Side-chain replacements in a nanobody against a YgiT-type zinc finger protein

The target was the YgiT-type zinc finger protein from Moorella.

Target sequence: MGGSQVKRYCYWCDKDVDYRTVEKVATVEIRGVRVAYPAKIALCCECGKEIYVPGFDDANIENAQRAYREKVEKGYA

Starting nanobody, numbered sequentially along the chain: QVQLVESGGALVQPGGSLRLSCAASGFPVSVVSMHWYRQAPGKEREWVAGMESLGGITSYEDSVKGRFTISRDDARNTVYLQMNSLKPEDTAVYYCNVSQSSEYWGQGTQVTVSS

Structure prediction before any mutation:
């Protein structure tokens, strides 16, 4: 049995589901500064809504905060 | 690190309105999904409304659709729940939550709808 993915709970469907990962550049505002960062989002394969997968939030937070630090450094020059 | 502080709960008459606030610290609210839950006396905590991180798409439990609106203010790092046309069955302690994680719950804010 090859590369199957661990199912995750979807509160919308009230069951464990397969999910797909969307990677895209997202934009947020941090302390009045708009920044772009690589976002990784898990979507329920049954209903299409965003669900929780361990590690995704931490990575997204770190990437957004890094983009902010880099833009502040460049933008104030 | 992650802290969530709910406020704005009050006693109101049926048909009234309230706006709840969830002030977040330690992370930007727009980078994660944010949710409101409620727990009525003697009942289990139930999901009420959510806002996805990607595109800010909102979703609502059926009994609150059209009456409640979740929103967010990135400059204040705060999530709101606007509650209109309140009913006695909306009486509960309301909690905000990150990504429906089981670990991060504040003290909540009490909403009581009674004539």
């Amino acid at each position: 049995m090859g590369g199957s993915q661990v199912k995750r709970y979807c509160y919308w469907c009230d069951k464990d589901v397969d999910y797909r990962t969307v990677e895209k550049v997202a934009t947020v505002e941090i302390r009045g500064v708009r920044v772009a960062y690589p976002a990784k989002i898990a979507l329920c394969c049954e209903c299409g809504k965003e669900i929780y997968v361990p590690g995704f939030d931490d990575a997204n937070i770190e990437n957004a905060q890094r983009a902010y630090r880099e833009k502040v450094e460049k933008g104030y020059a | 690190q992650v802290q969530l502080v709910e406020s704005g709960g009050a006693l109101v008459q049926p048909g009234g309105s309230l706006r709840l606030s969830c002030a977040a610290s330690g992370f930007p609210v727009s980078v994660v999904s944010m949710h409101w839950y409620r727990q009525a006396p003697g009942k289990e905590r139930e999901w009420v409304a959510g806002m996805e991180s990607l595109g800010g798409i909102t979703s609502y439990e059926d009994s609150v659709k059209g009456r409640f609106t979740i929103s967010r203010d990135d400059a204040r790092n705060t999530v709101y729940l606007q509650m209109n046309s309140l009913k006695p069955e909306d009486t509960a302690v309301y909690y905000c939550n990150v990504s429906q994680s089981s670990e991060y719950w504040g003290q909540g804010t009490q909403v009581t709808v009674s004539s």

All structures and binding effects described here were computed, and none was measured.

Design 1. In CDR2 of the starting binder, the first working design, the replacement was glutamate 52 to glycine. The glutamate lay against target Glu50 and hydrogen-bonded to its backbone, despite their like charges. Predicted binding deteriorated sharply, and the working design stayed as it was. The variant had no reliable bound position. The hydrogen bond and packing were probably worth more than any relief from charge repulsion, and glycine may also have loosened the loop.

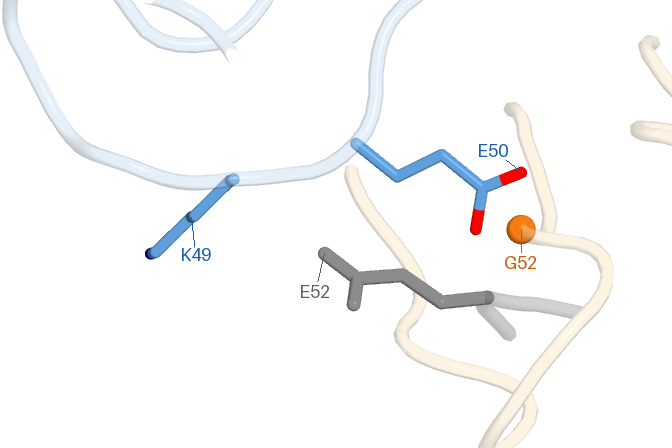
Glutamate 52 to glycine, with the old side chain in gray, the new residue in orange, and target Lys49 and Glu50 in blue. These views use one predicted model apiece and draw its polar contacts as dashes; the text follows the consensus of the predictions, so the two can differ.

Design 2. The replacement was glutamine 100 to leucine in CDR3, where the glutamine rested on target Tyr11. This variant of the working design was predicted to be a weaker binder and was dropped. Its contacts could not be assigned with confidence. Leucine often suits an aromatic neighbor, but its branched shape may have fitted here less well than a longer, more flexible chain.

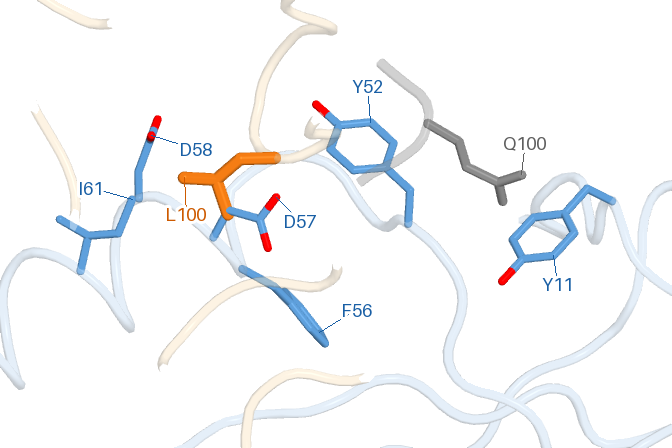
Glutamine 100 to leucine, overlaid on the working design's pose, with target residues including Tyr11, Tyr52 and Asp57.

Design 3. In CDR1, the replacement was serine 33 to tryptophan. The serine only grazed target Glu50. With tryptophan present, the binder's hold was expected to loosen greatly, so serine was kept. No dependable complex emerged. Light contact need not mean spare room, and the large indole ring probably crowded the interface or the binder's own loops.

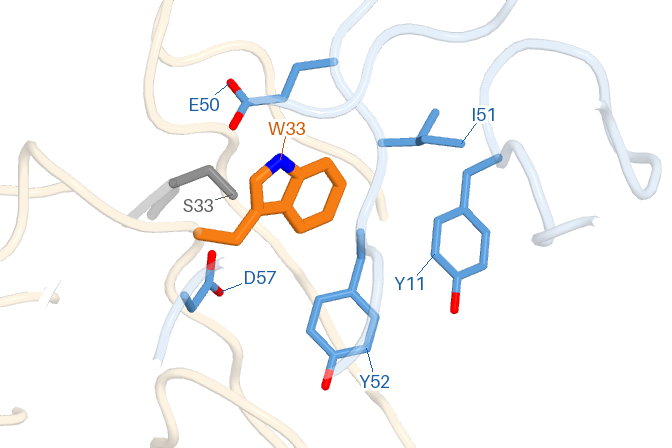
Serine 33 to tryptophan, with target residues including Glu50, Ile51 and Tyr52.

Design 4. The replacement was serine 59 to tryptophan in CDR2. The serine touched target Trp12 and hydrogen-bonded to target Lys49. The modelled hold on the target loosened, and the replacement was set aside. The variant's placement was uncertain, but tryptophan has no side-chain oxygen to accept a hydrogen bond from lysine, and it may have been too bulky beside Trp12.

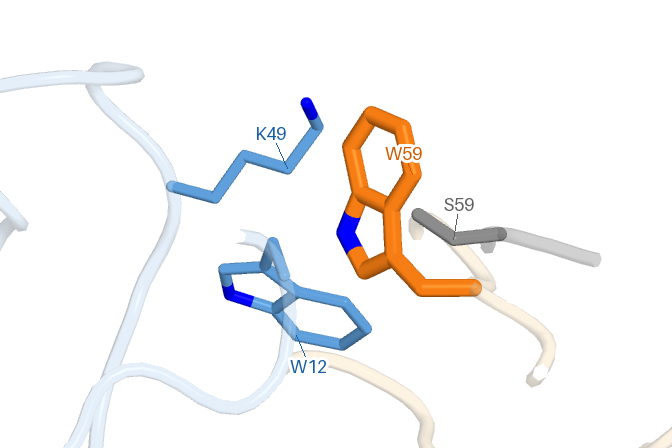
Serine 59 to tryptophan, with target Trp12 and Lys49.

Design 5. Two replacements came together: leucine 54 to tryptophan in CDR2 and serine 99 to phenylalanine in CDR3. Leu54 sat against the target's strand residues Lys24 and Ile41, while Ser99 touched target Tyr52 and hydrogen-bonded to target Asp57. Computed binding deteriorated greatly, and neither replacement was retained. No clear binding arrangement was found. Either ring could have caused crowding, and phenylalanine could not keep the hydrogen bond, but the two effects could not be separated.

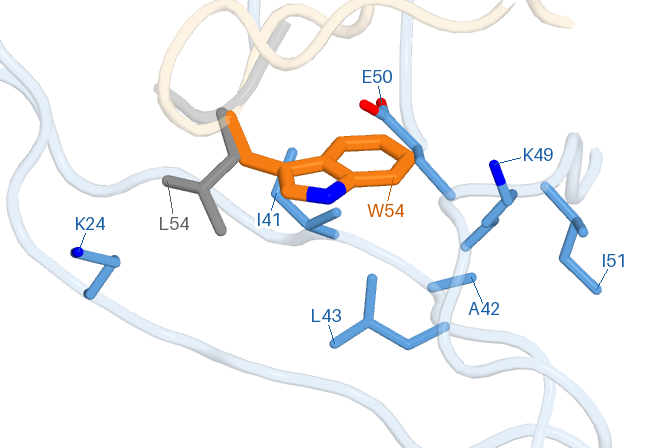
Leucine 54 to tryptophan, overlaid on the working design's pose, with target residues including Lys24 and Ile41.

Design 6. The replacement was proline 28 to leucine in CDR1, where proline contacted Ile30 on a target strand. The variant was predicted to be a much weaker binder than the working design and was discarded. It could not be placed reliably on the target. Since both side chains are nonpolar, the loss probably reflected proline's compact shape or its restraint of the loop backbone.

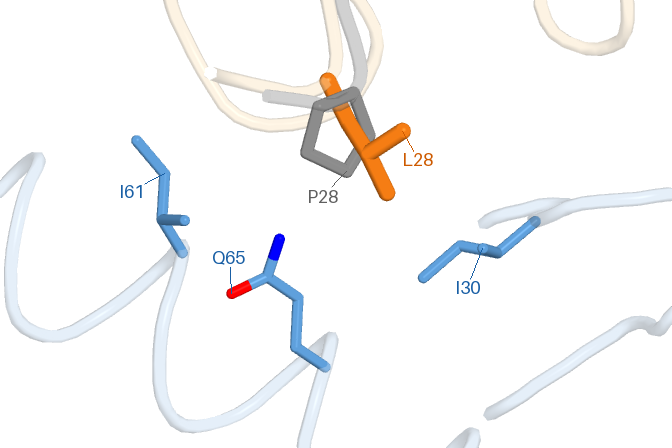
Proline 28 to leucine, overlaid on the working design's pose, with target Ile30, Ile61 and Gln65.

Design 7. Next door in CDR1, the replacement was phenylalanine 27 to lysine. The ring leaned on Ile61 in a target helix. With lysine present, the hold was expected to loosen markedly, and phenylalanine stayed. The bound geometry was unresolved, but a flexible, charged chain was presumably a poor substitute for a ring covering a hydrophobic surface.

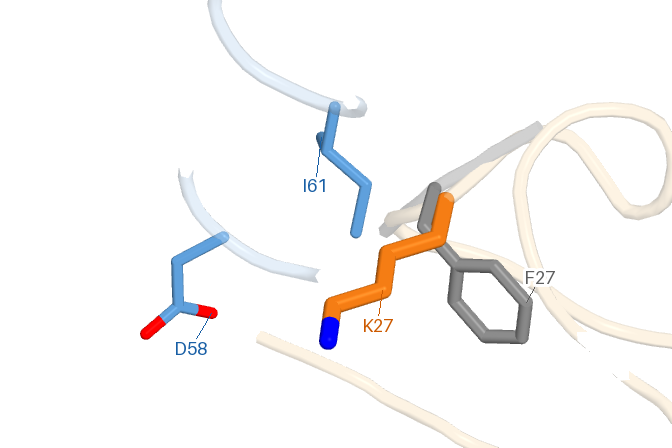
Phenylalanine 27 to lysine, overlaid on the working design's pose, with target Asp58 and Ile61.

Design 8. CDR3 received two replacements, glutamine 100 to methionine and glutamate 103 to lysine. Gln100 rested on target Tyr11, and Glu103 had no consistent target contact. With this pair, the predicted hold tightened greatly, and the variant became the working design. Met100 reached both Tyr11 and Trp12 of the target, while Lys103 had no regular partner. Elsewhere, binder Ser59 lost its packing against Trp12 and its hydrogen bond to target Lys49. Unbranched methionine may have followed the two aromatic rings better than leucine could, and the charge reversal may have suited the target's acidic residues. Neither was tested alone, so the gain belonged to the pair.

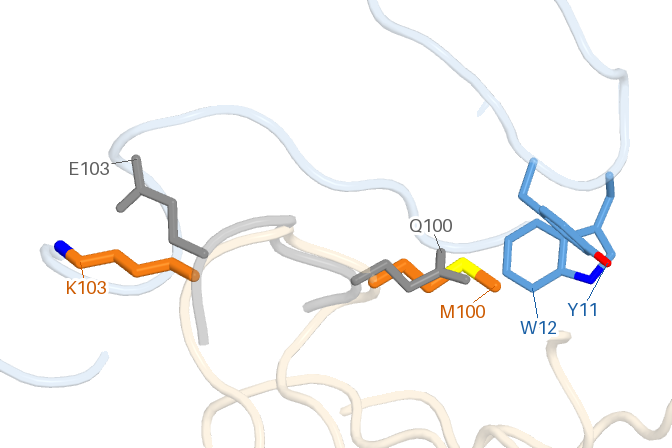
Glutamine 100 to methionine and glutamate 103 to lysine, with target Tyr11 and Trp12.

Design 9. The replacement was serine 99 to aspartate in CDR3, where the serine hydrogen-bonded to target Asp57. Predicted binding deteriorated steeply, leaving the working design unchanged. Asp99 pressed against Asp57 and also lay near target Glu50. Repulsion among these carboxylates was the likely cause.

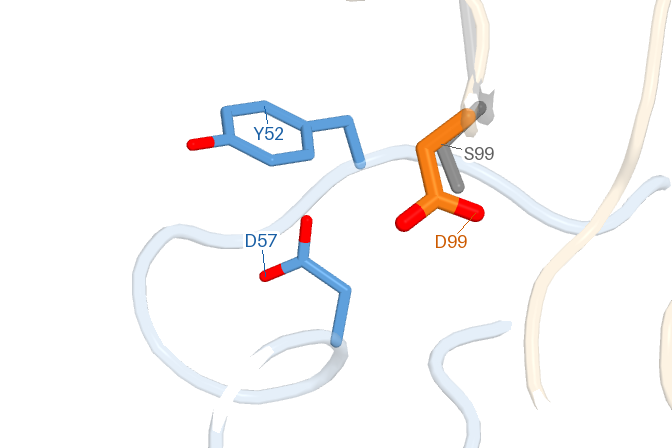
Serine 99 to aspartate, with target Tyr52 and Asp57.

Design 10. In CDR1, the replacement was glycine 26 to tryptophan. The glycine backbone hydrogen-bonded to target Gln65. The variant was predicted to be about as effective a binder as the working design, which kept its glycine. Trp26 made the same backbone bond and added no contact. Its ring probably lay clear of the target, where bulk mattered little.

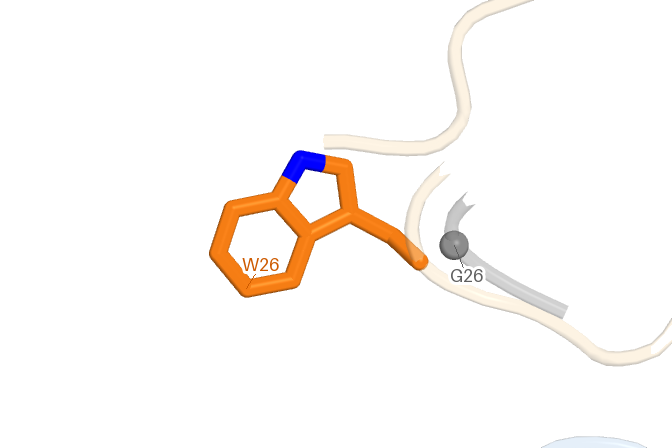
Glycine 26 to tryptophan, with no target residue near enough to be drawn.

Design 11. The replacement was valine 31 to phenylalanine in CDR1. The valine nestled between the target's strand residues Val28 and Tyr37 and its helix residues Asn60 and Ile61. Once phenylalanine was present, the hold was expected to loosen greatly, and the variant was dropped. It gave no trustworthy bound structure. Valine apparently filled this hollow already, leaving too little space for a ring.

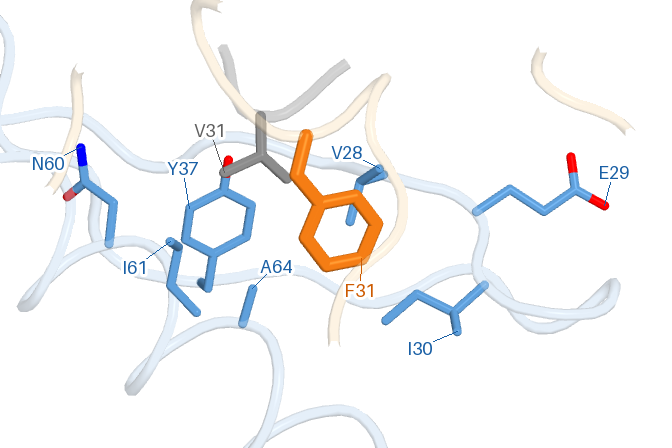
Valine 31 to phenylalanine, with target residues including Val28, Tyr37, Asn60 and Ile61.

Design 12. The replacement was serine 99 to alanine, at the CDR3 position that hydrogen-bonded to target Asp57. With alanine, the modelled hold tightened, and Ala99 joined Met100 and Lys103 in the working design. It touched Asp57 without the hydrogen bond, so the contacts alone did not explain the gain. Perhaps that bond had not repaid the cost of taking the serine hydroxyl out of water, whereas a small, neutral methyl group fitted at little cost.

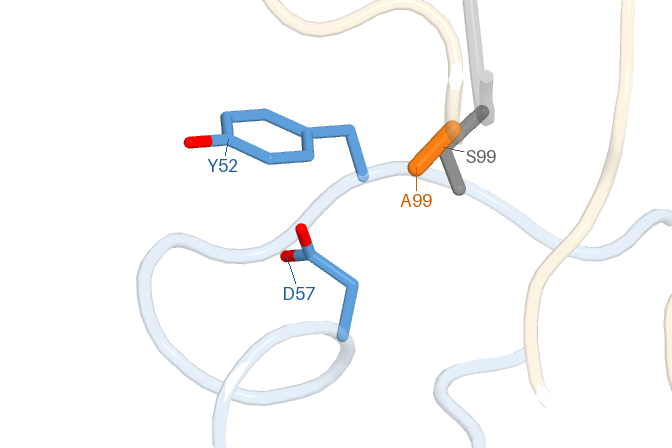
Serine 99 to alanine, with target Tyr52 and Asp57.

Design 13. In CDR2, the replacement was glutamate 52 to arginine. The glutamate still lay against the like-charged target Glu50 and hydrogen-bonded to its backbone. Computed binding deteriorated severely, and glutamate was retained. No firm contacts could be read for arginine. Taken with the glycine result, this suggested that the fit of glutamate and its ability to accept a backbone hydrogen bond mattered more than pairing opposite charges.

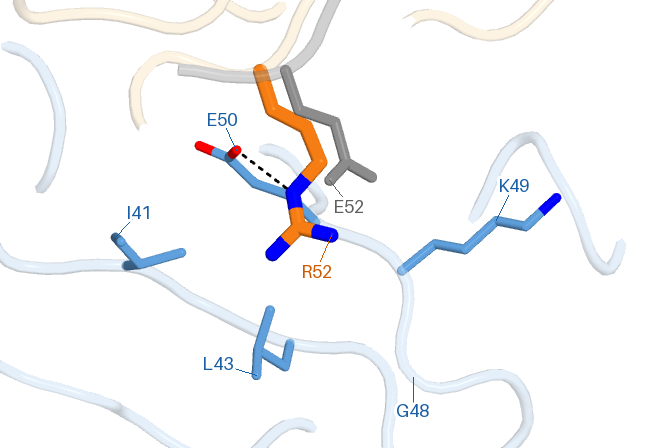
Glutamate 52 to arginine, with target residues including Leu43, Lys49 and Glu50.

Design 14. The replacement was serine 59 to asparagine in CDR2. By now the serine only brushed target Trp12 and Lys49. The variant was predicted to be a stronger binder and became the working design. Asn59 packed against both residues and hydrogen-bonded to Lys49, while the backbone of binder Val31 gained a hydrogen bond to target Asn60. The amide probably supplied reach that serine lacked, without the bulk of tryptophan.

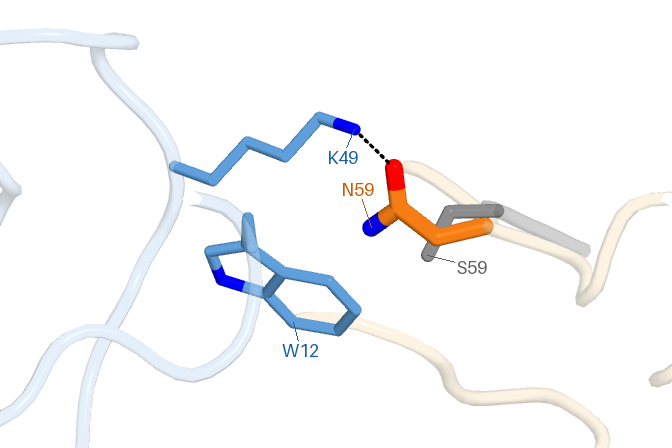
Serine 59 to asparagine, with target Trp12 and Lys49.

Design 15. The replacement was serine 101 to isoleucine in CDR3, where the serine lay against target Tyr52. With isoleucine present, the hold was expected to loosen greatly, so serine remained. The variant had no well-defined position on the target. A larger side chain branching close to the backbone may have crowded Tyr52 or distorted the loop.

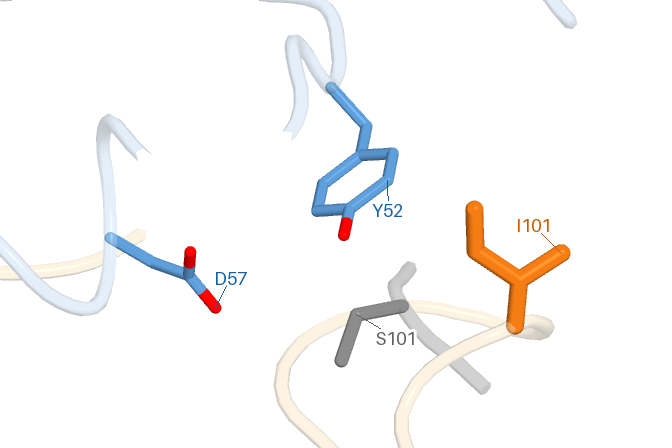
Serine 101 to isoleucine, overlaid on the working design's pose, with target Tyr52 and Asp57.

Design 16. Valine 31 to phenylalanine was tried again, now alongside Ala99 and Asn59. This CDR1 valine contacted target Val28, Tyr37, Asn60 and Ile61, and its backbone hydrogen-bonded to Asn60. With the replacement, the predicted hold loosened sharply, and the working design stood. Again the complex was uncertain. The changes elsewhere had apparently made no extra room in this hollow.

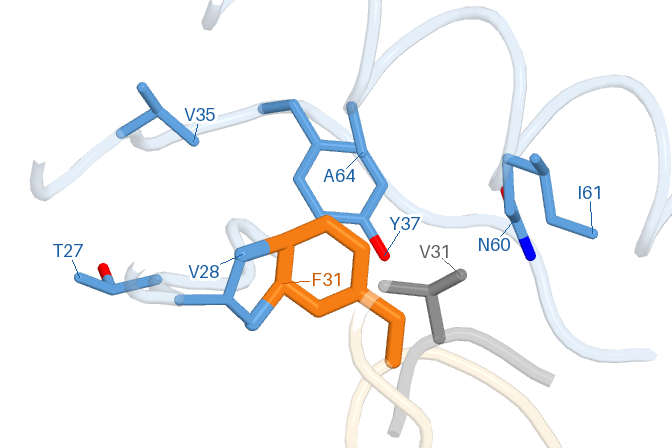
Valine 31 to phenylalanine, with target residues including Val28, Val35, Tyr37, Asn60 and Ile61.

The best of the series was design 14, which carried serine 59 to asparagine, serine 99 to alanine, glutamine 100 to methionine and glutamate 103 to lysine. It was predicted to bind far better than the starting nanobody, and its interface was modelled with confidence.

Final sequence: QVQLVESGGALVQPGGSLRLSCAASGFPVSVVSMHWYRQAPGKEREWVAGMESLGGITNYEDSVKGRFTISRDDARNTVYLQMNSLKPEDTAVYYCNVAMSSKYWGQGTQVTVSS

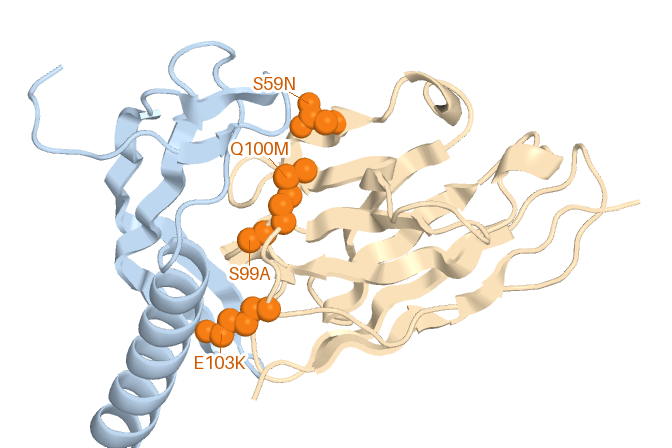
The whole final complex, with the target in pale blue, the binder in pale orange, and the side chains that differ from the start as orange spheres.

In CDR1, the predictions favored closely fitted nonpolar side chains: Phe27 on target Ile61, Pro28 on target Val28 and Ile30, and a compact Val31 between the target's strands and helix. In CDR2, they favored hydrogen-bond acceptors of suitable length, Glu52 for the backbone of target Glu50 and Asn59 for target Lys49. Binder Val32, Trp47, Ser53, Leu54 and Tyr104 also carried contacts, although none was varied on its own.

In CDR3, the predictions favored small, neutral residues at positions 99 and 101, facing target Asp57 and Tyr52. They also favored a flexible, nonpolar Met100 against target Tyr11 and Trp12 together with a positive Lys103, which formed a salt bridge with target Asp58 in the final complex. They argued against large rings at binder positions 31, 33 and 59, leucine at 28 or 100, isoleucine at 101, lysine at 27, a negative charge at 99, and trading Glu52 for glycine or arginine merely because a like charge lay nearby.